Fitting a minibinder to a Neisseriaceae monooxygenase family protein

A site made of both helices and strands asks a binder for several kinds of chemistry at once. Backbone groups along a strand need hydrogen bond partners, hydrophobic side chains need cover, and the polar residues around them need either a partner or access to water. The target here, an antibiotic biosynthesis monooxygenase family protein from Neisseriaceae, presents such a surface.

The target sequence: MQPVKIVAAIVIKPEYGQELFDVFQRLVLASRQEAGNLRYDLHQDIENPDRVVFFEIWRSQAAVDAHATTVHFQDFLKAIEGKTESLEIIQMHDISDNAIQ

The starting minibinder, 64 residues long: SVLARGMTAPEILGLILLTLANARIKLAEFQGASPEEVERVAEYIYRRYREIFEKVVREMEARQ

Modelled complex:
Amino acid sequence: MQPVKIVAAIVIKPEYGQELFDVFQRLVLASRQEAGNLRYDLHQDIENPDRVVFFEIWRSQAAVDAHATTVHFQDFLKAIEGKTESLEIIQMHDISDNAIQ
Amino acid sequence: SVLARGMTAPEILGLILLTLANARIKLAEFQGASPEEVERVAEYIYRRYREIFEKVVREMEARQ
């Protein structure tokens, strides 16, 4: 199975910042407990404190699919409803060591 | 880029799944899959993600 890397960037509405900080931290902790998760890190944009970026590594696409069905991911989606300015998601494969291509 | 302003939780989920599906399909094309293989991959991915979406939405509605 090929690992899947995800960058998810969210700009939050400033009035919800402290509320959503707790939501993001709970998502990180719960997602790291999933058997298919290899990395789940939360970052804050240095120049825009309302922008956060999740960097995720999953063992496989099946692990990503399972993550989407978890209660903690459902709870995250409900908690951010109406409270964000933008959401961007990029799914990637790491090709840094692709010498054979 | 994708904007989520004012979106409901199911709409955000749908956008996430569609974005992931499109990325997987583009990867198959980049890796040189034939047009027939790309079509089969796309049909499988969209069906699978529709199943996930419907399951999660039902669960969200049942928990309200």
């Amino acid at each position: 199975m090929q690992p899947v890397k995800i960058v998810a960037a969210i700009v939050i509405k400033p009035e919800y910042g402290q509320e959503l900080f707790d939501v993001f931290q709970r998502l990180v902790l719960a997602s790291r407990q999933e058997a298919g998760n290899l990395r789940y890190d939360l970052h804050q944009d240095i120049e825009n404190p309302d922008r956060v970026v999740f960097f995720e590594i999953w063992r496989s696409q099946a692990a990503v699919d399972a993550h989407a069905t978890t209660v903690h991911f459902q709870d995250f989606l409900k908690a951010i409803e109406g409270k964000t300015e933008s959401l961007e998601i990029i799914q990637m494969h790491d090709i840094s060591d692709n010498a054979i291509q | 880029s994708v904007l989520a302003r004012g979106m409901t939780a199911p709409e955000i989920l749908g956008l996430i799944l569609l974005t992931l599906a499109n990325a997987r399909i583009k990867l198959a094309e980049f890796q040189g899959a034939s047009p027939e293989e790309v079509e089969r991959v796309a049909e499988y991915i969209y069906r699978r993600y529709r199943e996930i979406f419907e399951k999660v939405v039902r669960e969200m509605e049942a928990r309200q």

The binder's opening loop runs beside the target strand carrying E85 and L87. Its first helix covers the target's hydrophobic L77, I80, L87 and I89, and its second faces a more polar stretch of the target that includes Q61, D65 and Q74. All structures here are computed, and each effect on binding is a judgment from a model's assessment of the interface, with nothing measured. Every edit is made to the binder, on the best design so far.

The first design carries R5D, in the opening loop, where the arginine lies against the target's E85 and forms a salt bridge with it. The variant is predicted to bind far worse, and the model cannot place it reliably. Aspartate probably turns an attraction into a repulsion between two acids. The starting design stays in front.

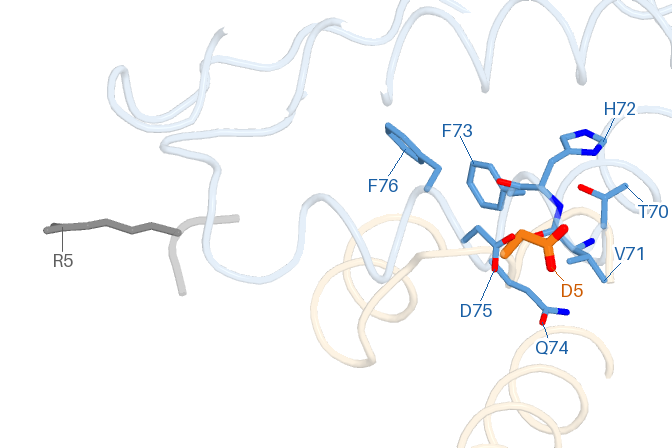
R5D laid onto the earlier pose, with the old side chain in gray, the new one in orange and target residues T70 to F76 in blue. Throughout, dashed lines are the polar contacts of just the one model drawn; only those that persist from model to model count as bonds in the text.

Next comes I45Q, in the second helix, where the isoleucine has no lasting contact with the target. This edit is predicted to be helpful and is carried forward. The glutamine only grazes the target's Q61, though an amide may suit that polar neighborhood better. Farther away, the binder's A4 gains backbone hydrogen bonds to target T84 and E85, while its Y49 loses a hydrogen bond to target Q61. The local contact alone does not explain the gain.

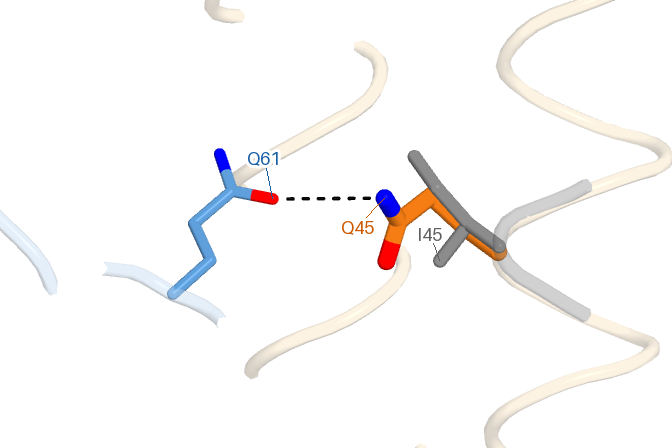
I45Q beside the target's Q61.

Q45M exchanges that glutamine, with its light touch on target Q61, for methionine. The edit is expected to hurt badly, and no trustworthy pose emerges. Methionine is similar in length but lacks the amide's hydrogen bonding groups. Isoleucine lacks them too and still gives a defined complex, so shape or flexibility may matter along with polarity.

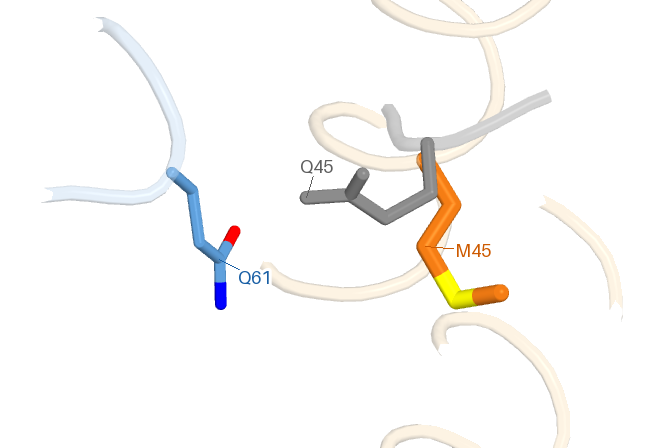
Q45M laid onto the earlier pose, near the target's Q61.

Back in the loop, A4T alters an alanine that rests on target S86 and bonds through its backbone to target T84 and E85. The result is predicted to bind better and becomes the best design so far, with both T4 and Q45. Threonine keeps the backbone pairing, hydrogen bonds to target T84 and the backbone of E85 and S86, and reaches target L87. Its hydroxyl and strand-friendly branched shape probably secure the loop, outweighing the contacts that binder residues 7 to 9 lose with target E81 and G82.

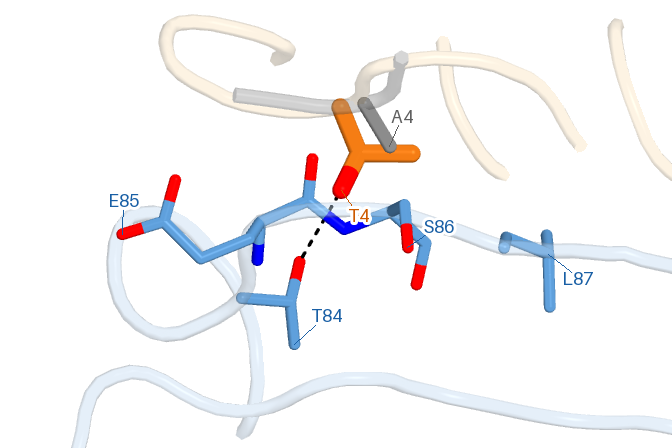
A4T alongside target residues T84, E85, S86 and L87.

T4Y puts a tyrosine in place of this threonine and its hydrogen bonds along target T84 to S86. It is predicted to destabilize the complex. The tyrosine finds no steady partner, and the binder's V2 loses its backbone bond to target L87. A hydroxyl at the far end of a ring seems unable to do the job of one held close to the main chain.

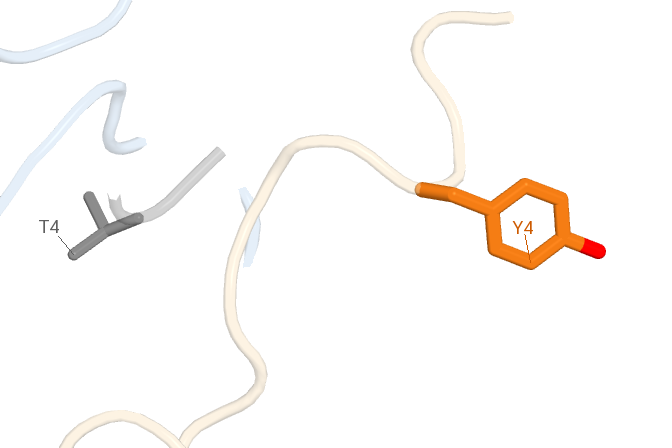
T4Y, with the old binder laid onto the new pose and no target residue near enough to draw.

In the first helix, L17D replaces a leucine that just brushes the target's A68. Predicted binding is far worse, with no dependable placement of the binder. A likely cause is the cost of stripping water from a charge next to a nonpolar side chain, and aspartate also supports a helix less well than leucine.

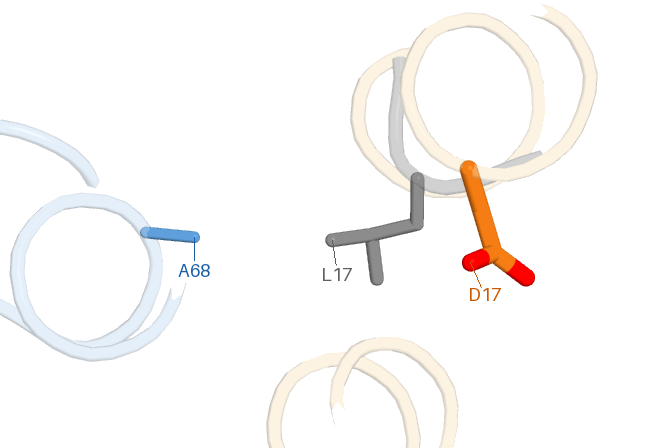
L17D laid onto the earlier pose, next to the target's A68.

One position back, I16F changes an isoleucine nestled among target F73, L87 and I89. The swap is predicted to be harmless but no improvement, so it is not kept. Phenylalanine still meets target F73 and I89 while giving up L87, which suggests that this hydrophobic patch accepts more than one shape.

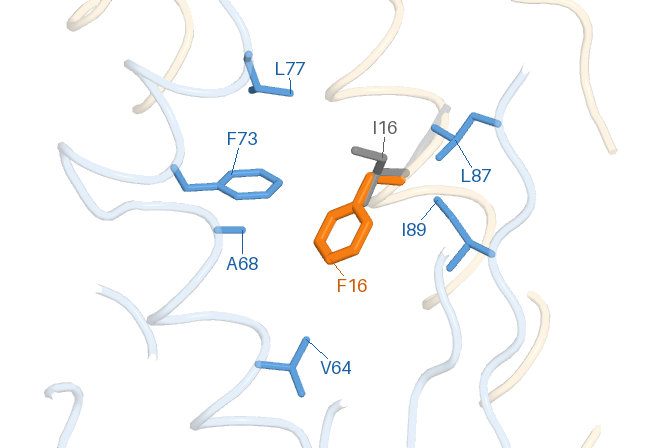
I16F among target residues including F73, L77, L87 and I89.

A9W enlarges an alanine at the start of the first helix, which touches target L77 and makes a backbone hydrogen bond to target E81. It is expected neither to help nor to hurt, and alanine stays. Tryptophan retains both interactions and spreads over target K78 and E81. There appears to be room, but covering flexible, charged side chains may earn little.

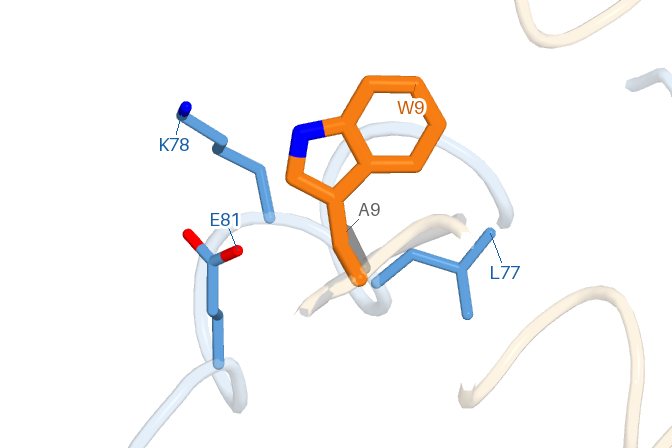
A9W with the target's L77, K78 and E81.

The next design pairs T4H with R24H. The threonine bonds to the target strand, while the arginine, in the first helix, leans on target Q61 and forms a salt bridge with target D65. Together the edits are predicted to be very harmful. H4 hardly reaches target E85, and the backbone bond from binder V2 to target L87 disappears, although H24 keeps contact with target Q61 and hydrogen bonds to Q91. The loop's loosening resembles that seen with tyrosine, but the loss cannot be divided between the edits.

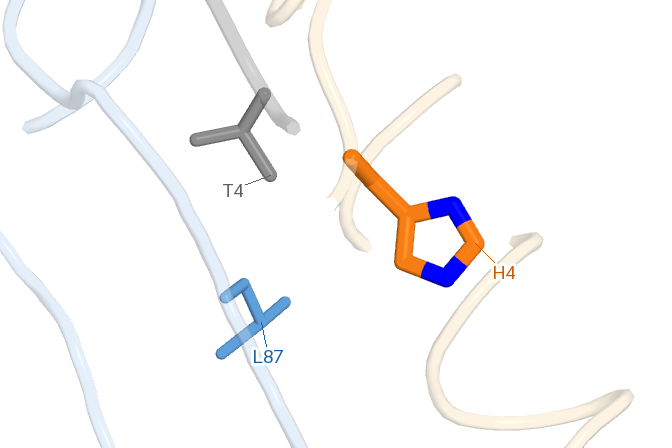
T4H, with the old binder laid onto the new pose and the target's L87 drawn.

R24I changes only the arginine that meets target Q61 and D65. This design is predicted to bind much worse, and its pose is too uncertain to read. A short, branched hydrocarbon presumably cannot replace the reach and hydrogen bonding of arginine among these polar residues.

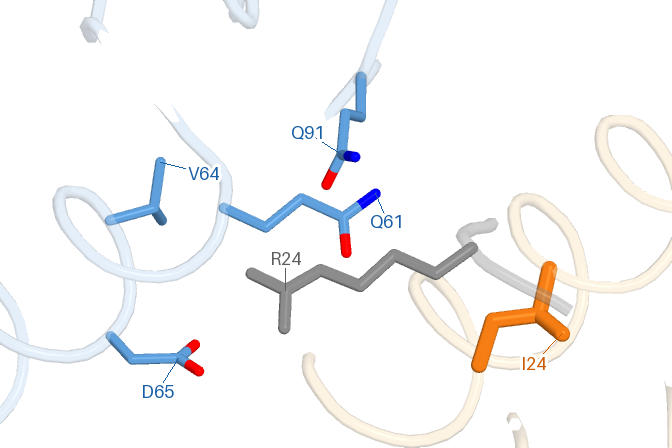
R24I laid onto the earlier pose, with target residues Q61, V64, D65 and Q91.

L3N and Q64W edit opposite ends of the binder. The leucine skims target E85 and S86, and the terminal glutamine has no regular partner. Predicted binding is about the same, so neither edit is kept. N3 makes the same faint contacts, and W64 settles against target K78. Both positions look peripheral, though opposing effects could be cancelling.

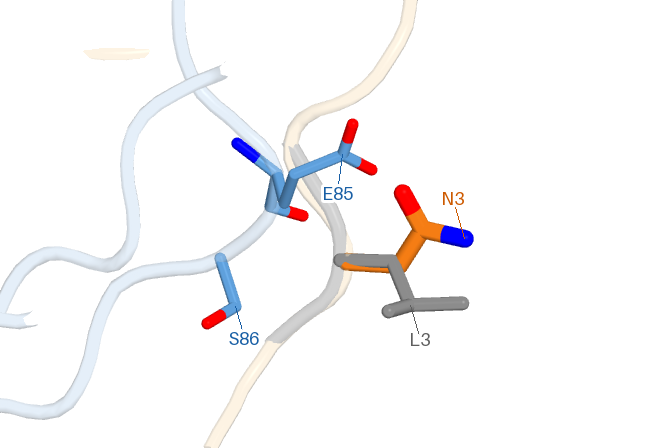
L3N beside the target's E85 and S86.

V56W acts on a second-helix valine seated against target T69 and Q74. The edit is expected to hurt. Tryptophan keeps target Q74 but trades T69 for L77, and the binder's M60 loses a backbone hydrogen bond to target K78. The large ring may disturb the way the helices sit together.

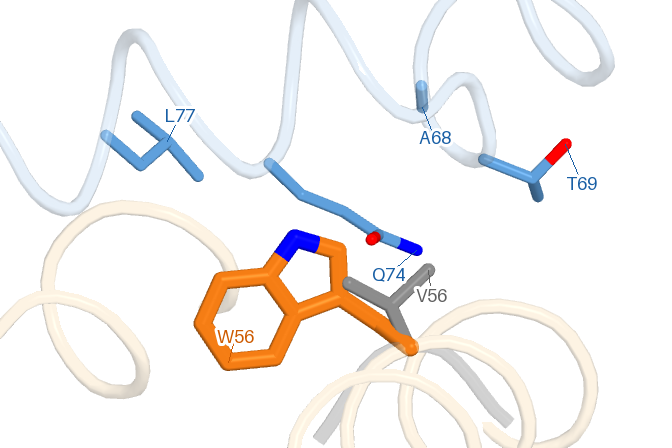
V56W with target residues A68, T69, Q74 and L77.

Another design combines I12M, at a first-helix isoleucine touching target L77 and I80, with V56Q, at the valine between target T69 and Q74. It is predicted to bind worse. M12 leaves target L77 and lies against I80 and E81, while Q56 hydrogen bonds to the backbone of target T69 but loses Q74. Compact branched side chains may fit these spots better, though either edit could be responsible.

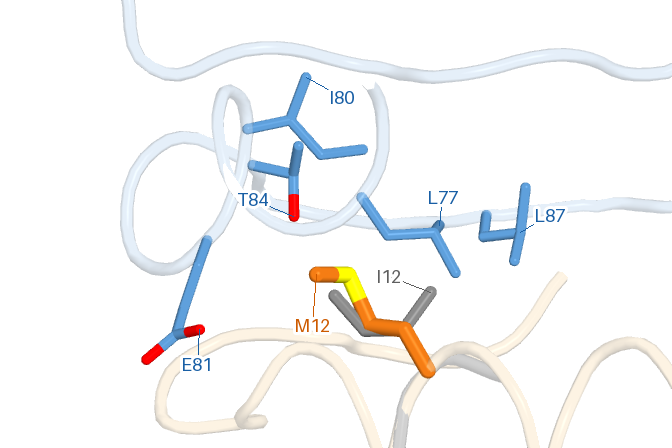
I12M among target residues L77, I80, E81, T84 and L87.

L27D and Y49A come together. The leucine, late in the first helix, rests against target H93, and the second-helix tyrosine by now has no consistent target contact. The pair is predicted to stabilize the complex, and both edits join T4 and Q45 in the best design so far. D27 stays against target H93 and adds a hydrogen bond to it, while A49 has no steady partner. The binder's L20 shifts from target Q91 to I6 and I89, and its R24 loses the salt bridge to target D65. A carboxylate is a plausible match for histidine, but removing the bulky tyrosine could also let the helices settle, so neither edit can claim the gain.

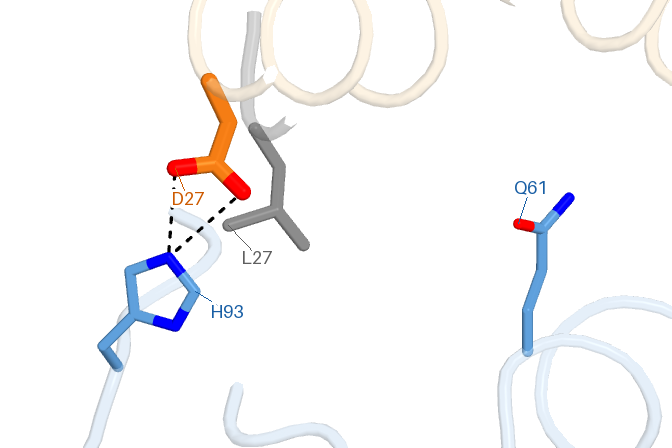
L27D with the target's Q61 and H93.

I16V trims the isoleucine that now contacts target L87 and I89. The variant is predicted to bind about as well, and isoleucine is retained. Valine holds on to target I89 alone, while the binder's T4 picks up contact with target L87. As with phenylalanine, hydrophobic character seems to count for more than exact size.

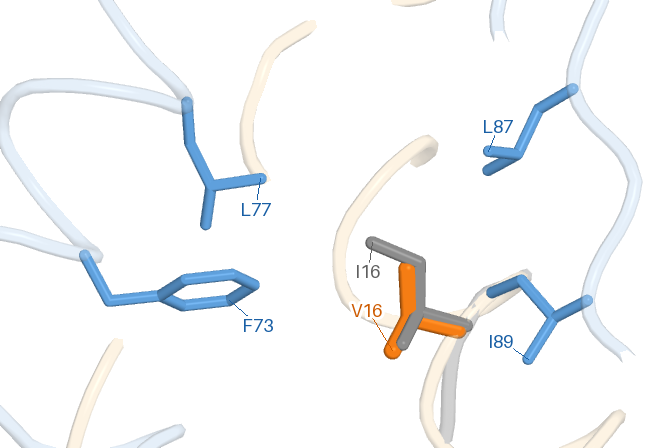
I16V facing target residues F73, L77, L87 and I89.

L17Y replaces the leucine in glancing contact with target A68, and in the same design D27L replaces the aspartate bonded to target H93. The combination is predicted to be harmful. Y17 lies against target D65 and A68 and hydrogen bonds to D65, but L27 scarcely reaches target H93, and the binder's L20 leaves target I6 and I89. This fits a useful role for D27, although the tyrosine could equally be nudging the helix out of place.

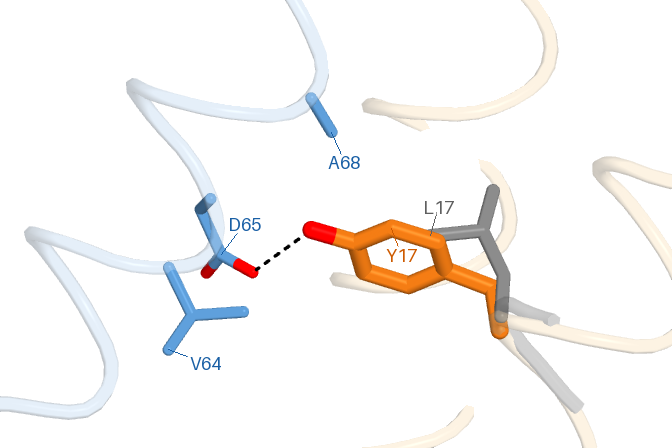
L17Y near target residues V64, D65 and A68.

K55R swaps a second-helix lysine that lies along target T69. It is predicted to be neutral and is not adopted. Arginine makes the same contact, as might be expected when one long, positive side chain replaces another.

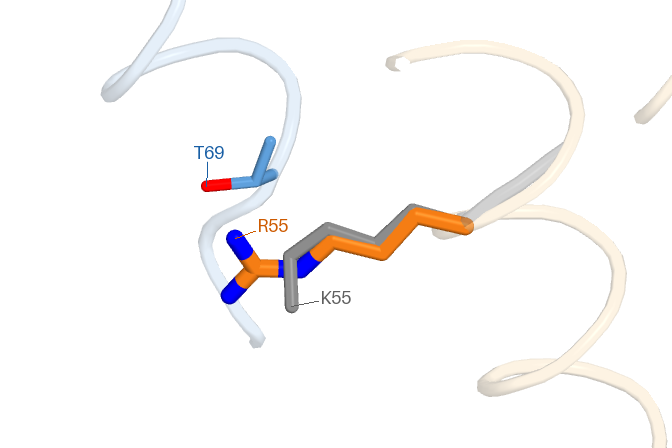
K55R beside the target's T69.

The best design overall carries A4T, L27D, I45Q and Y49A. It is predicted to bind far better than the start, with a confidently modelled interface.

Its sequence: SVLTRGMTAPEILGLILLTLANARIKDAEFQGASPEEVERVAEYQYRRAREIFEKVVREMEARQ

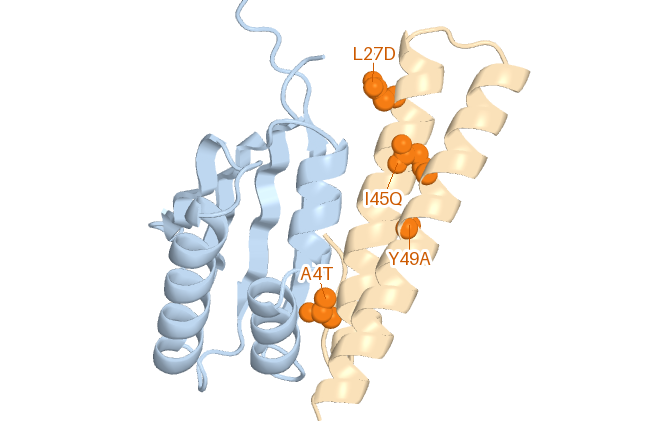
The final complex, with the target in pale blue, the binder in pale orange and the side chains that differ from the start as orange spheres.

The predictions favor a binder whose opening loop pairs with the target strand around E85 to L87. Binder positions 2 and 4 supply the backbone bonds, and threonine is the best residue tried at 4, where bulky rings lose their hold on the strand. Position 5 favors arginine over an acid opposite target E85.

In the center, the modelled interface rests on hydrophobic binder residues at 12, 13, 16 and 20, covering target L77, I80, L87 and I89. Position 16 tolerates several sizes, compact valine is preferred at 56, and aspartate at 17 is best avoided. Extra aromatic bulk at 9 or 16 brings no predicted benefit.

Around that center, the predictions favor polar partners: arginine at 24 for target Q61 and Q91, glutamine at 45 for target Q61, and aspartate at 27 for target H93, the last tested only alongside alanine at 49. The binder's unedited R48, E59 and R63 complete the rim against target D65, Q74 and D75. Hydrophobic replacements at 24 and 45 are ones to avoid, even where the polar residue seems to make only a light contact.